Client: The target is prefoldin subunit 4 from Sarcocystidae: MDVDVTEEAQKRICRFSSLNHTFVDLESRIEKLSDDIRTLRDAQEEVMIAINPEDVMLKVGECFAAVDTETAEEVLERQLAEKQKLLGDCKEQLEATKTEMTELKAKLYGEFGDRINLDK

The starting minibinder is: SSSSSSSLSSEDQKERRRLRSKLRKASMEALRLEEDIKENKDLTEDQEERIKKIFDIDPNVFKSADDFSISDLRRFFDRMEDAVEELEEIKND

Modelled complex:
């Protein structure tokens, strides 16, 4: 038996689907940022043990910049701080997205019961 | 890698040292300009994106200058000189 779906219910279903795409995207971005942070920390350790302090090469696009140890440390620290901020922002967005998805799911299951399926 | 290094001519070794010095100076100037611009200037979104593209640092790679050829060092120097020129344009805009 077909269930008549109100315009409001249709909007909620579309919103849930949109949020699910956002959730998956945020998970992917969080994983990438976490990997970038790990790589940056490894690079910081490499700079700390460098024998030739004037011989530090930083990859910039397809080329390399030549800097001293002090400058490399400053650049890497700024990059790390930026990635950590982005990671925090992404985690906050993920939690907000998850919360709204949970609310929408509860409303739709309350109205339609088991007649709908909202996959994660 | 040691074998290739020992076969370089005296002229090649001198040119290599010259290019490393030039690259270092250009690289440090570009980074100094970036810091000065970010601390002392309100940037448009377009200018911020241009600077970000210049300094797209890849966290996955960290190499010694000894691993690069004269041709590579020249290319890197040209790239850094272009960066300095563009940063000066942004600073003066």
């Amino acid at each position: 038996m077909d269930v008549d779906v109100t315009e409001e219910a249709q909007k909620r279903i579309c919103r849930f689907s949109s949020l699910n795409h956002t959730f998956v995207d945020l998970e992917s971005r969080i994983e990438k940022l976490s990997d970038d942070i790990r790589t940056l920390r490894d690079a910081q350790e490499e700079v700390m043990i460098a024998i030739n302090p004037e011989d530090v090469m930083l990859k910039v696009g397809e080329c390399f910049a030549a800097v001293d140890t002090e400058t490399a440390e400053e650049v890497l620290e700024r990059q790390l701080a930026e990635k950590q901020k982005l990671l925090g922002d992404c985690k906050e967005q993920l939690e907000a997205t998850k919360t709204e998805m949970t609310e929408l799911k509860a409303k739709l299951y309350g109205e339609f019961g088991d007649r709908i399926n909202l996959d994660k | 890698s040691s074998s290739s290094s020992s076969s370089l001519s005296s002229e090649d070794q001198k040119e290599r040292r010259r290019l490393r010095s030039k690259l270092r100076k250009a690289s440090m100037e570009a980074l100094r300009l970036e810091e000065d611009i970010k601390e002392n200037k309100d940037l448009t979104e377009d200018q911020e994106e241009r600077i970000k593209k210049i300094f797209d640092i890849d966290p996955n790679v960290f190499k010694s200058a000894d691993d690069f050829s004269i041709s590579d060092l020249r290319r890197f120097f040209d790239r850094m000189e272009d960066a300095v020129e563009e940063l000066e344009e942004i600073k003066n805009d």

Where do they meet?

Consultant: The binder's first helix lies across target A66, V75 and R78. A binder loop and strand follow the target's M57–G61 stretch, and the third helix covers target C63 and F64. Every structure and outcome here is computed, with no measured affinity behind it.

Client: Take E35F+N60S. Binder E35 has no steady partner, and N60 hydrogen-bonds to target T39.

Consultant: Predicted affinity is essentially unchanged, so the start remains the reference. F35 rests against target E74 and R78, while S60 gives up the T39 bond. A gain and a loss may cancel.

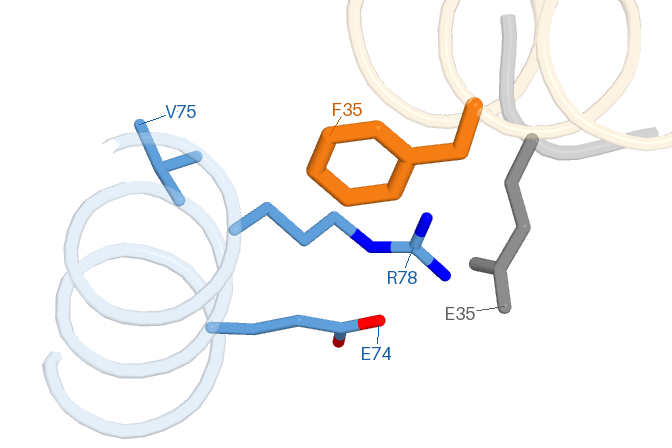
E35F beside target E74, V75 and R78, with the old side chain gray, the new one orange and target residues blue. In every panel, a dashed line is a polar contact in that particular model; the description keeps to bonds found in a majority of the models.

Client: What about N60S+F62V+F76Y? Binder F62 touches target E46, V47 and V56–L58, and F76 covers target M57, C63 and F64.

Consultant: This variant ties with the reference, which stays. S60 bonds to target Q79 and the K59 backbone, perhaps offsetting the narrower reach of V62 and Y76.

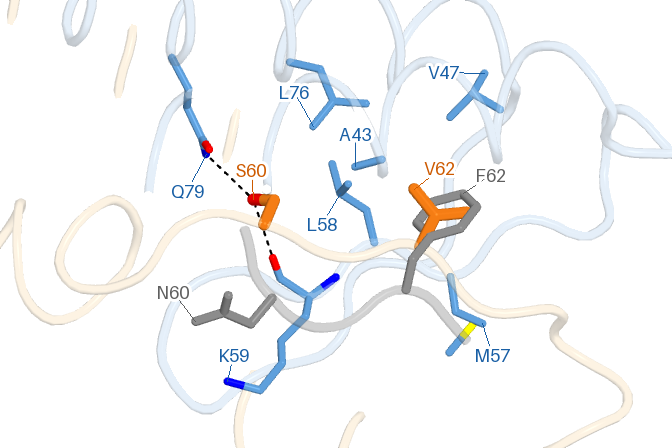
F62V and N60S near target A43, V47, K59 and Q79.

Client: In R24E+F55H, binder R24 grazes target E54 and A66, and F55 grazes target V60 and Q79.

Consultant: Predicted affinity decreases. E24 meets target A66 and H55 meets target V60, so the contacts hardly explain it. An acid near target E54 may be unwelcome.

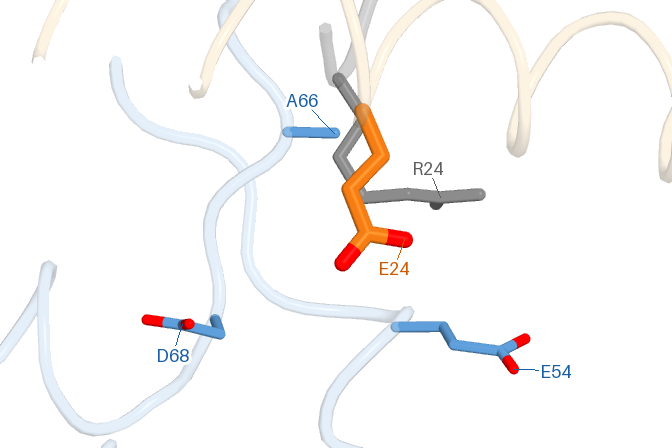
R24E near target E54, A66 and D68.

Client: And R24W+D56L+F62M? Besides R24 and F62, it replaces binder D56, whose backbone bonds to target G61.

Consultant: It is inferior by the score. W24 lies against target A66 and V67, L56 keeps the backbone bond, and M62 retains only target V47 and V56. No single cause stands out.

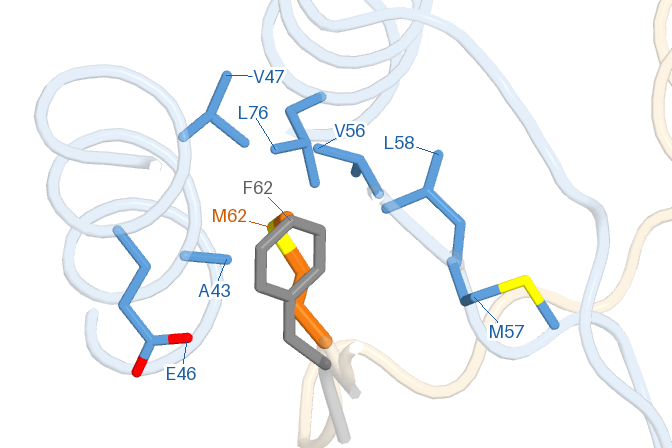
F62M near target V47, V56 and L58.

Client: I54M+F76K changes a binder residue at the fringe of target V60, and the ring over target M57, C63 and F64.

Consultant: Predicted affinity is far lower. M54 stays peripheral, and K76 holds only target F64. Putting a charge on this nonpolar patch is probably costly.

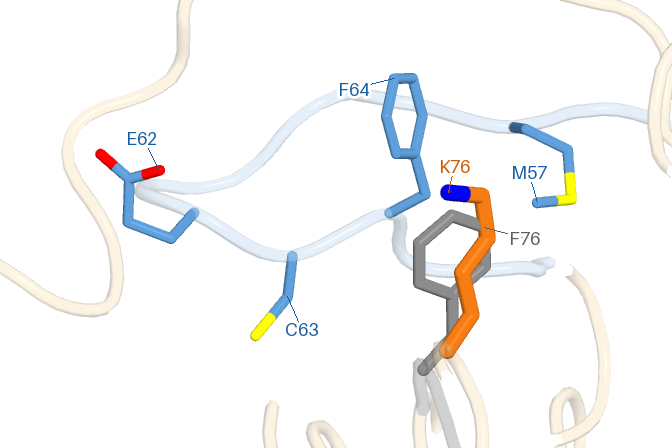
F76K near target M57, C63 and F64.

Client: How about E35F+E39D? Neither binder glutamate has a steady target contact.

Consultant: Predicted affinity increases, and this becomes the reference. F35 covers target E74, V75 and R78, while D39 takes over from binder E34 in a salt bridge to R78. Ring and acid plausibly cooperate around that arginine, though neither is tested alone.

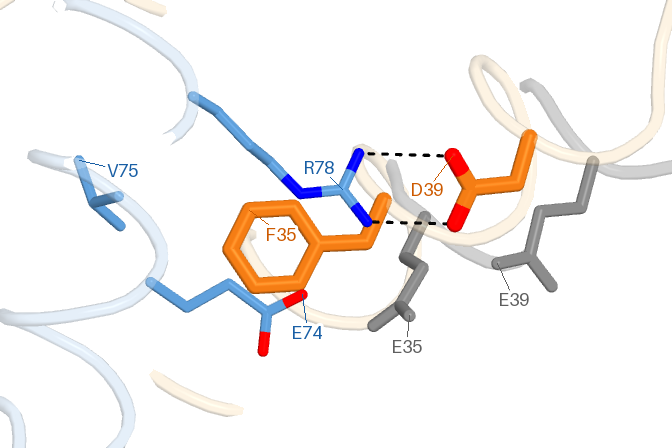
E35F and E39D near target E74, V75 and R78.

Client: F35Q+I57D replaces that ring and binder I57, which now just brushes target K59, V60, V75 and Q79.

Consultant: Expect a weaker binder. D57 makes a backbone hydrogen bond with target K83, but Q35 scarcely reaches target R78 and the D39 bridge disappears. The ring may support that bridge.

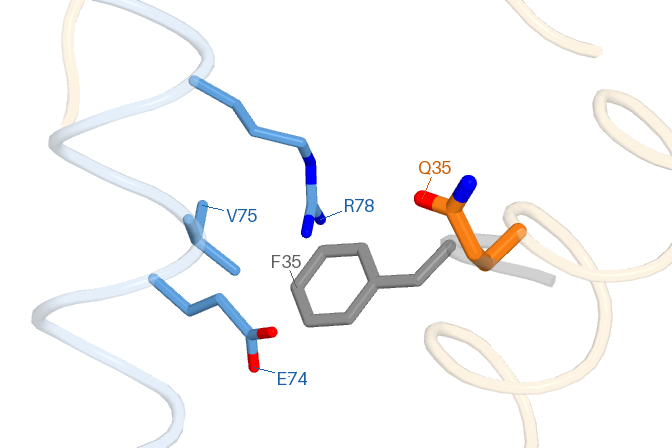
F35Q near target E74, V75 and R78.

Client: Consider D56G+N60S+F62V. Binder D56 bonds to target G61, N60 leans on target T39, and F62 touches target A43, V47, V56, L58 and L76.

Consultant: It is superior by the score and carried forward. S60 bonds to target K59 and Q79, V62 sits against target A43 and E46, and binder F55 now makes the G61 backbone bond. Since N60S+F62V tied when accompanied by F76Y, context seems to matter. Glycine's flexibility may let the loop settle.

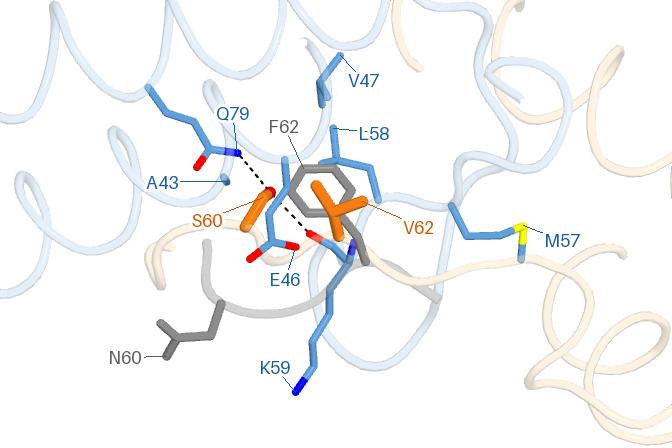
F62V and N60S near target A43, E46, K59 and Q79.

Client: What of I57D+K63F? Binder I57 now has a backbone bond with target K83. Binder K63 pairs with the target M57 backbone and touches target F64.

Consultant: Predicted affinity is higher, making this the reference. Both backbone bonds persist, and F63 lies against target K59 as well as F64. Replacing a positive charge beside a lysine with a ring may help, as may an acid near K83.

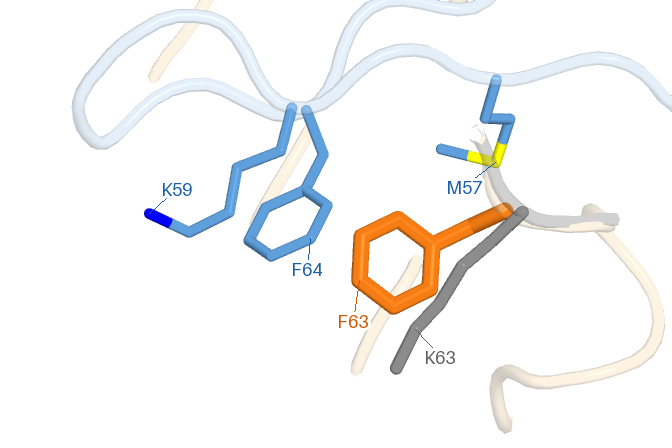
K63F near target M57, K59 and F64.

Client: S60D+F63V+D66V alters that ring, the binder serine bonded to target K59 and Q79, and binder D66, which sits near the like-charged target D55.

Consultant: Predicted affinity decreases sharply. D60 loses the Q79 bonds, V63 moves to target E46 and A50, and V66 finds no steady partner. Disrupted strand pairing probably outweighs any relief from repulsion.

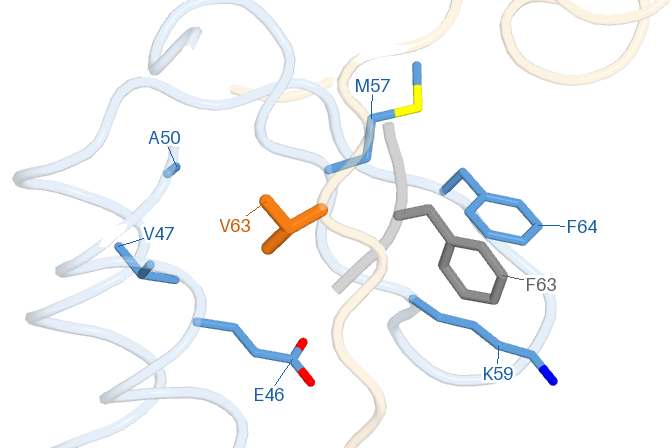
F63V near target E46, A50, M57 and F64.

Client: P59S+S60D changes the same serine and binder P59, which rests on target D36, T39 and L40.

Consultant: This variant is far inferior by the score. S59 bonds to target Q79 instead of covering that helix, and D60 keeps only a backbone bond to target K59. The loop appears to lose its fit.

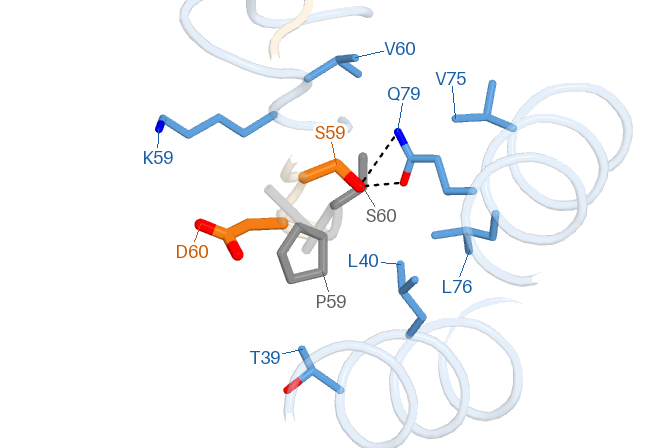
S60D and P59S near target T39, L40, K59 and Q79.

Client: With R20N+S27V+S60V, S60 changes alongside binder R20, which engages target E54 and D55, and S27, which touches target A65 and bonds to A66.

Consultant: A much weaker binder is expected, and the pose shifts. N20 forms no salt bridge, V27 turns to target V60, and binder V60 lacks the bonds to target Q79. Losing three polar anchors likely explains it.

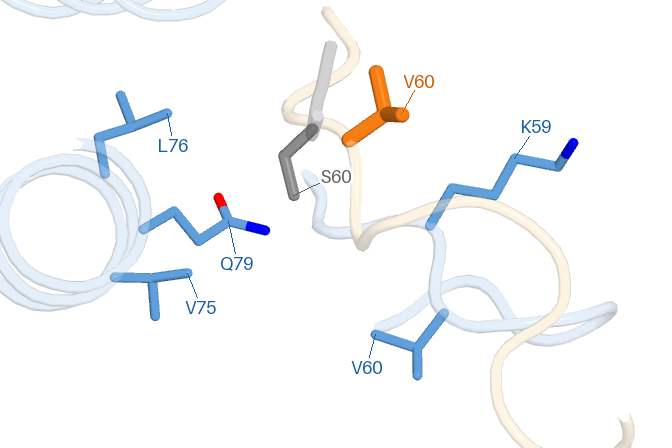
S60V near target K59, V75 and Q79.

Client: And F55Y+D57Q+F76L? Binder F55 touches target V60, G61 and C63, D57 bonds to target K83, and F76 covers target M57 and F64.

Consultant: Predicted affinity is lower. Q57 keeps its bond, but Y55 leaves target C63 and L76 leaves target M57. Y76 also left M57 in a variant that tied, so losing the ring at 76 may matter more.

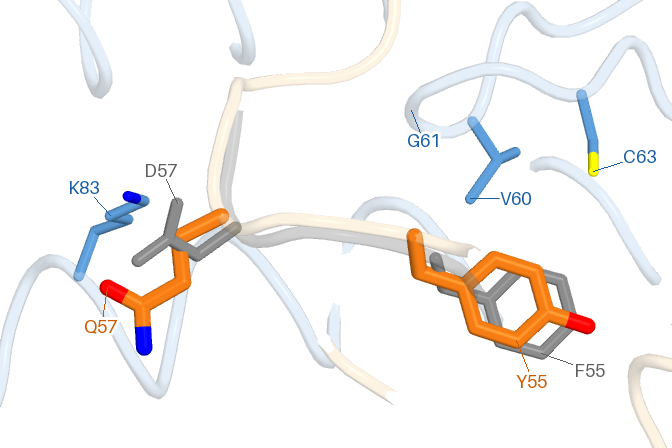
F55Y and D57Q near target V60, G61, C63 and K83.

Client: F35L+S60P+F63R replaces the binder's ring at target V75, its serine at target Q79 and its ring at target K59.

Consultant: There is a large decrease in predicted affinity. L35 loses target V75, and R63 no longer touches target K59. P60 contacts target L40, L58, L76 and Q79, but proline cannot donate hydrogen bonds, and the extra packing apparently fails to compensate.

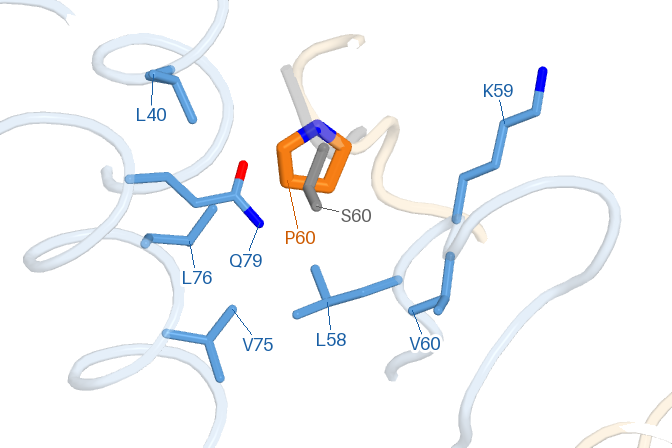
S60P near target L40, L58, K59, L76 and Q79.

Client: What happens with S27L+F55T? Binder S27 bonds to the target A66 backbone, and F55 to the target G61 backbone.

Consultant: By the score it is markedly inferior. Both bonds vanish, L27 lies against target V60 and A65, and T55 only skims the target. Leucine may crowd the first helix, while threonine seems too small to replace the ring.

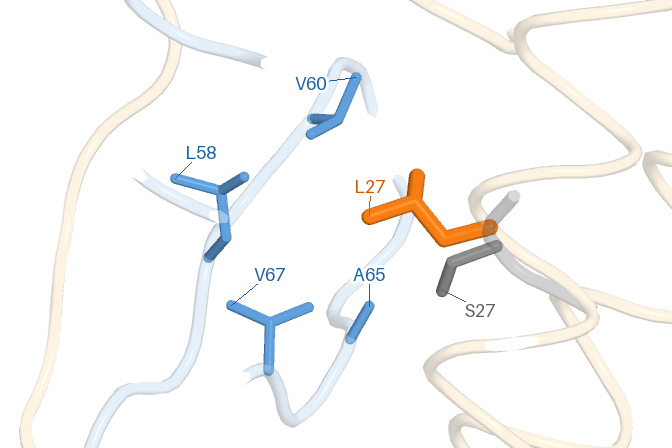
S27L near target L58, V60, A65 and V67, with the old binder laid onto the new pose.

Client: F55R+S60Q+S64M changes F55 and S60 again, plus binder S64, which is only loosely in touch with target D55.

Consultant: Predicted affinity is much lower. M64 gains a backbone bond with target D55, but R55 abandons target V60 and C63, and Q60 loses the bonds to target Q79. Long polar side chains seem ill suited to both places.

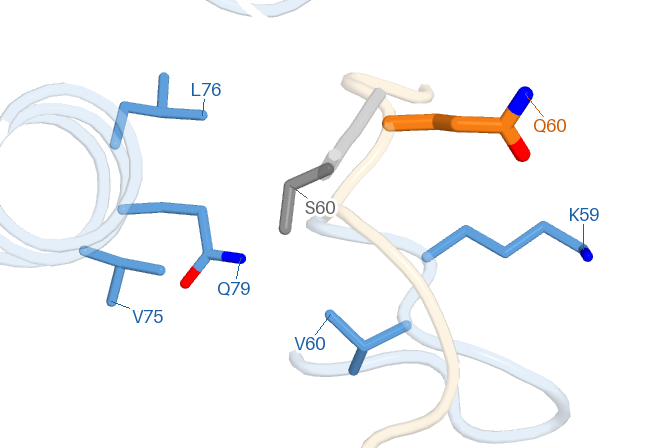
S60Q near target K59, V75 and Q79.

Client: Which design is best overall?

Consultant: The one carrying E35F+E39D+D56G+I57D+N60S+F62V+K63F. It has a confidently modelled interface and is expected to be a far stronger binder than the start: SSSSSSSLSSEDQKERRRLRSKLRKASMEALRLEFDIKDNKDLTEDQEERIKKIFGDDPSVVFSADDFSISDLRRFFDRMEDAVEELEEIKND

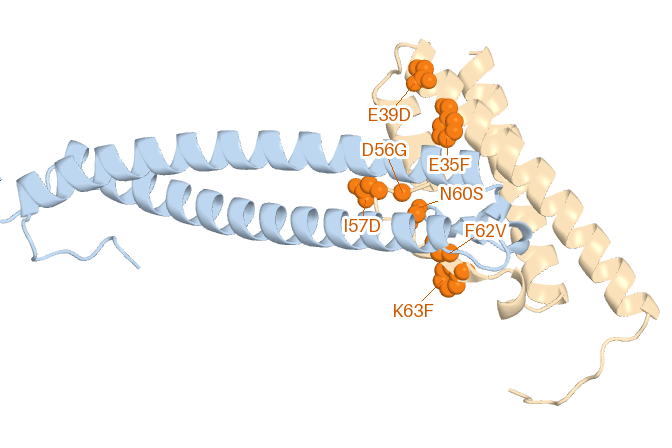
The final complex, target pale blue and binder pale orange, with side chains that differ from the start as orange spheres.

Client: So what does this target want?

Consultant: The predictions favor a binder strand paired with target M57 and K59, with serine at binder 60 bonding to target Q79, proline before it and valine at 62. They favor phenylalanines at binder 55, 63 and 76 around target V60, C63 and F64. On the first helix, they favor F35 and D39 around target R78, arginines facing target E54 and D55, and a small serine against target A66.

They disfavor charges at binder 55 and 76, larger nonpolar residues at 27, and acidic, nonpolar or long replacements for S60. Every variant combines substitutions, so these preferences for individual positions remain inferences.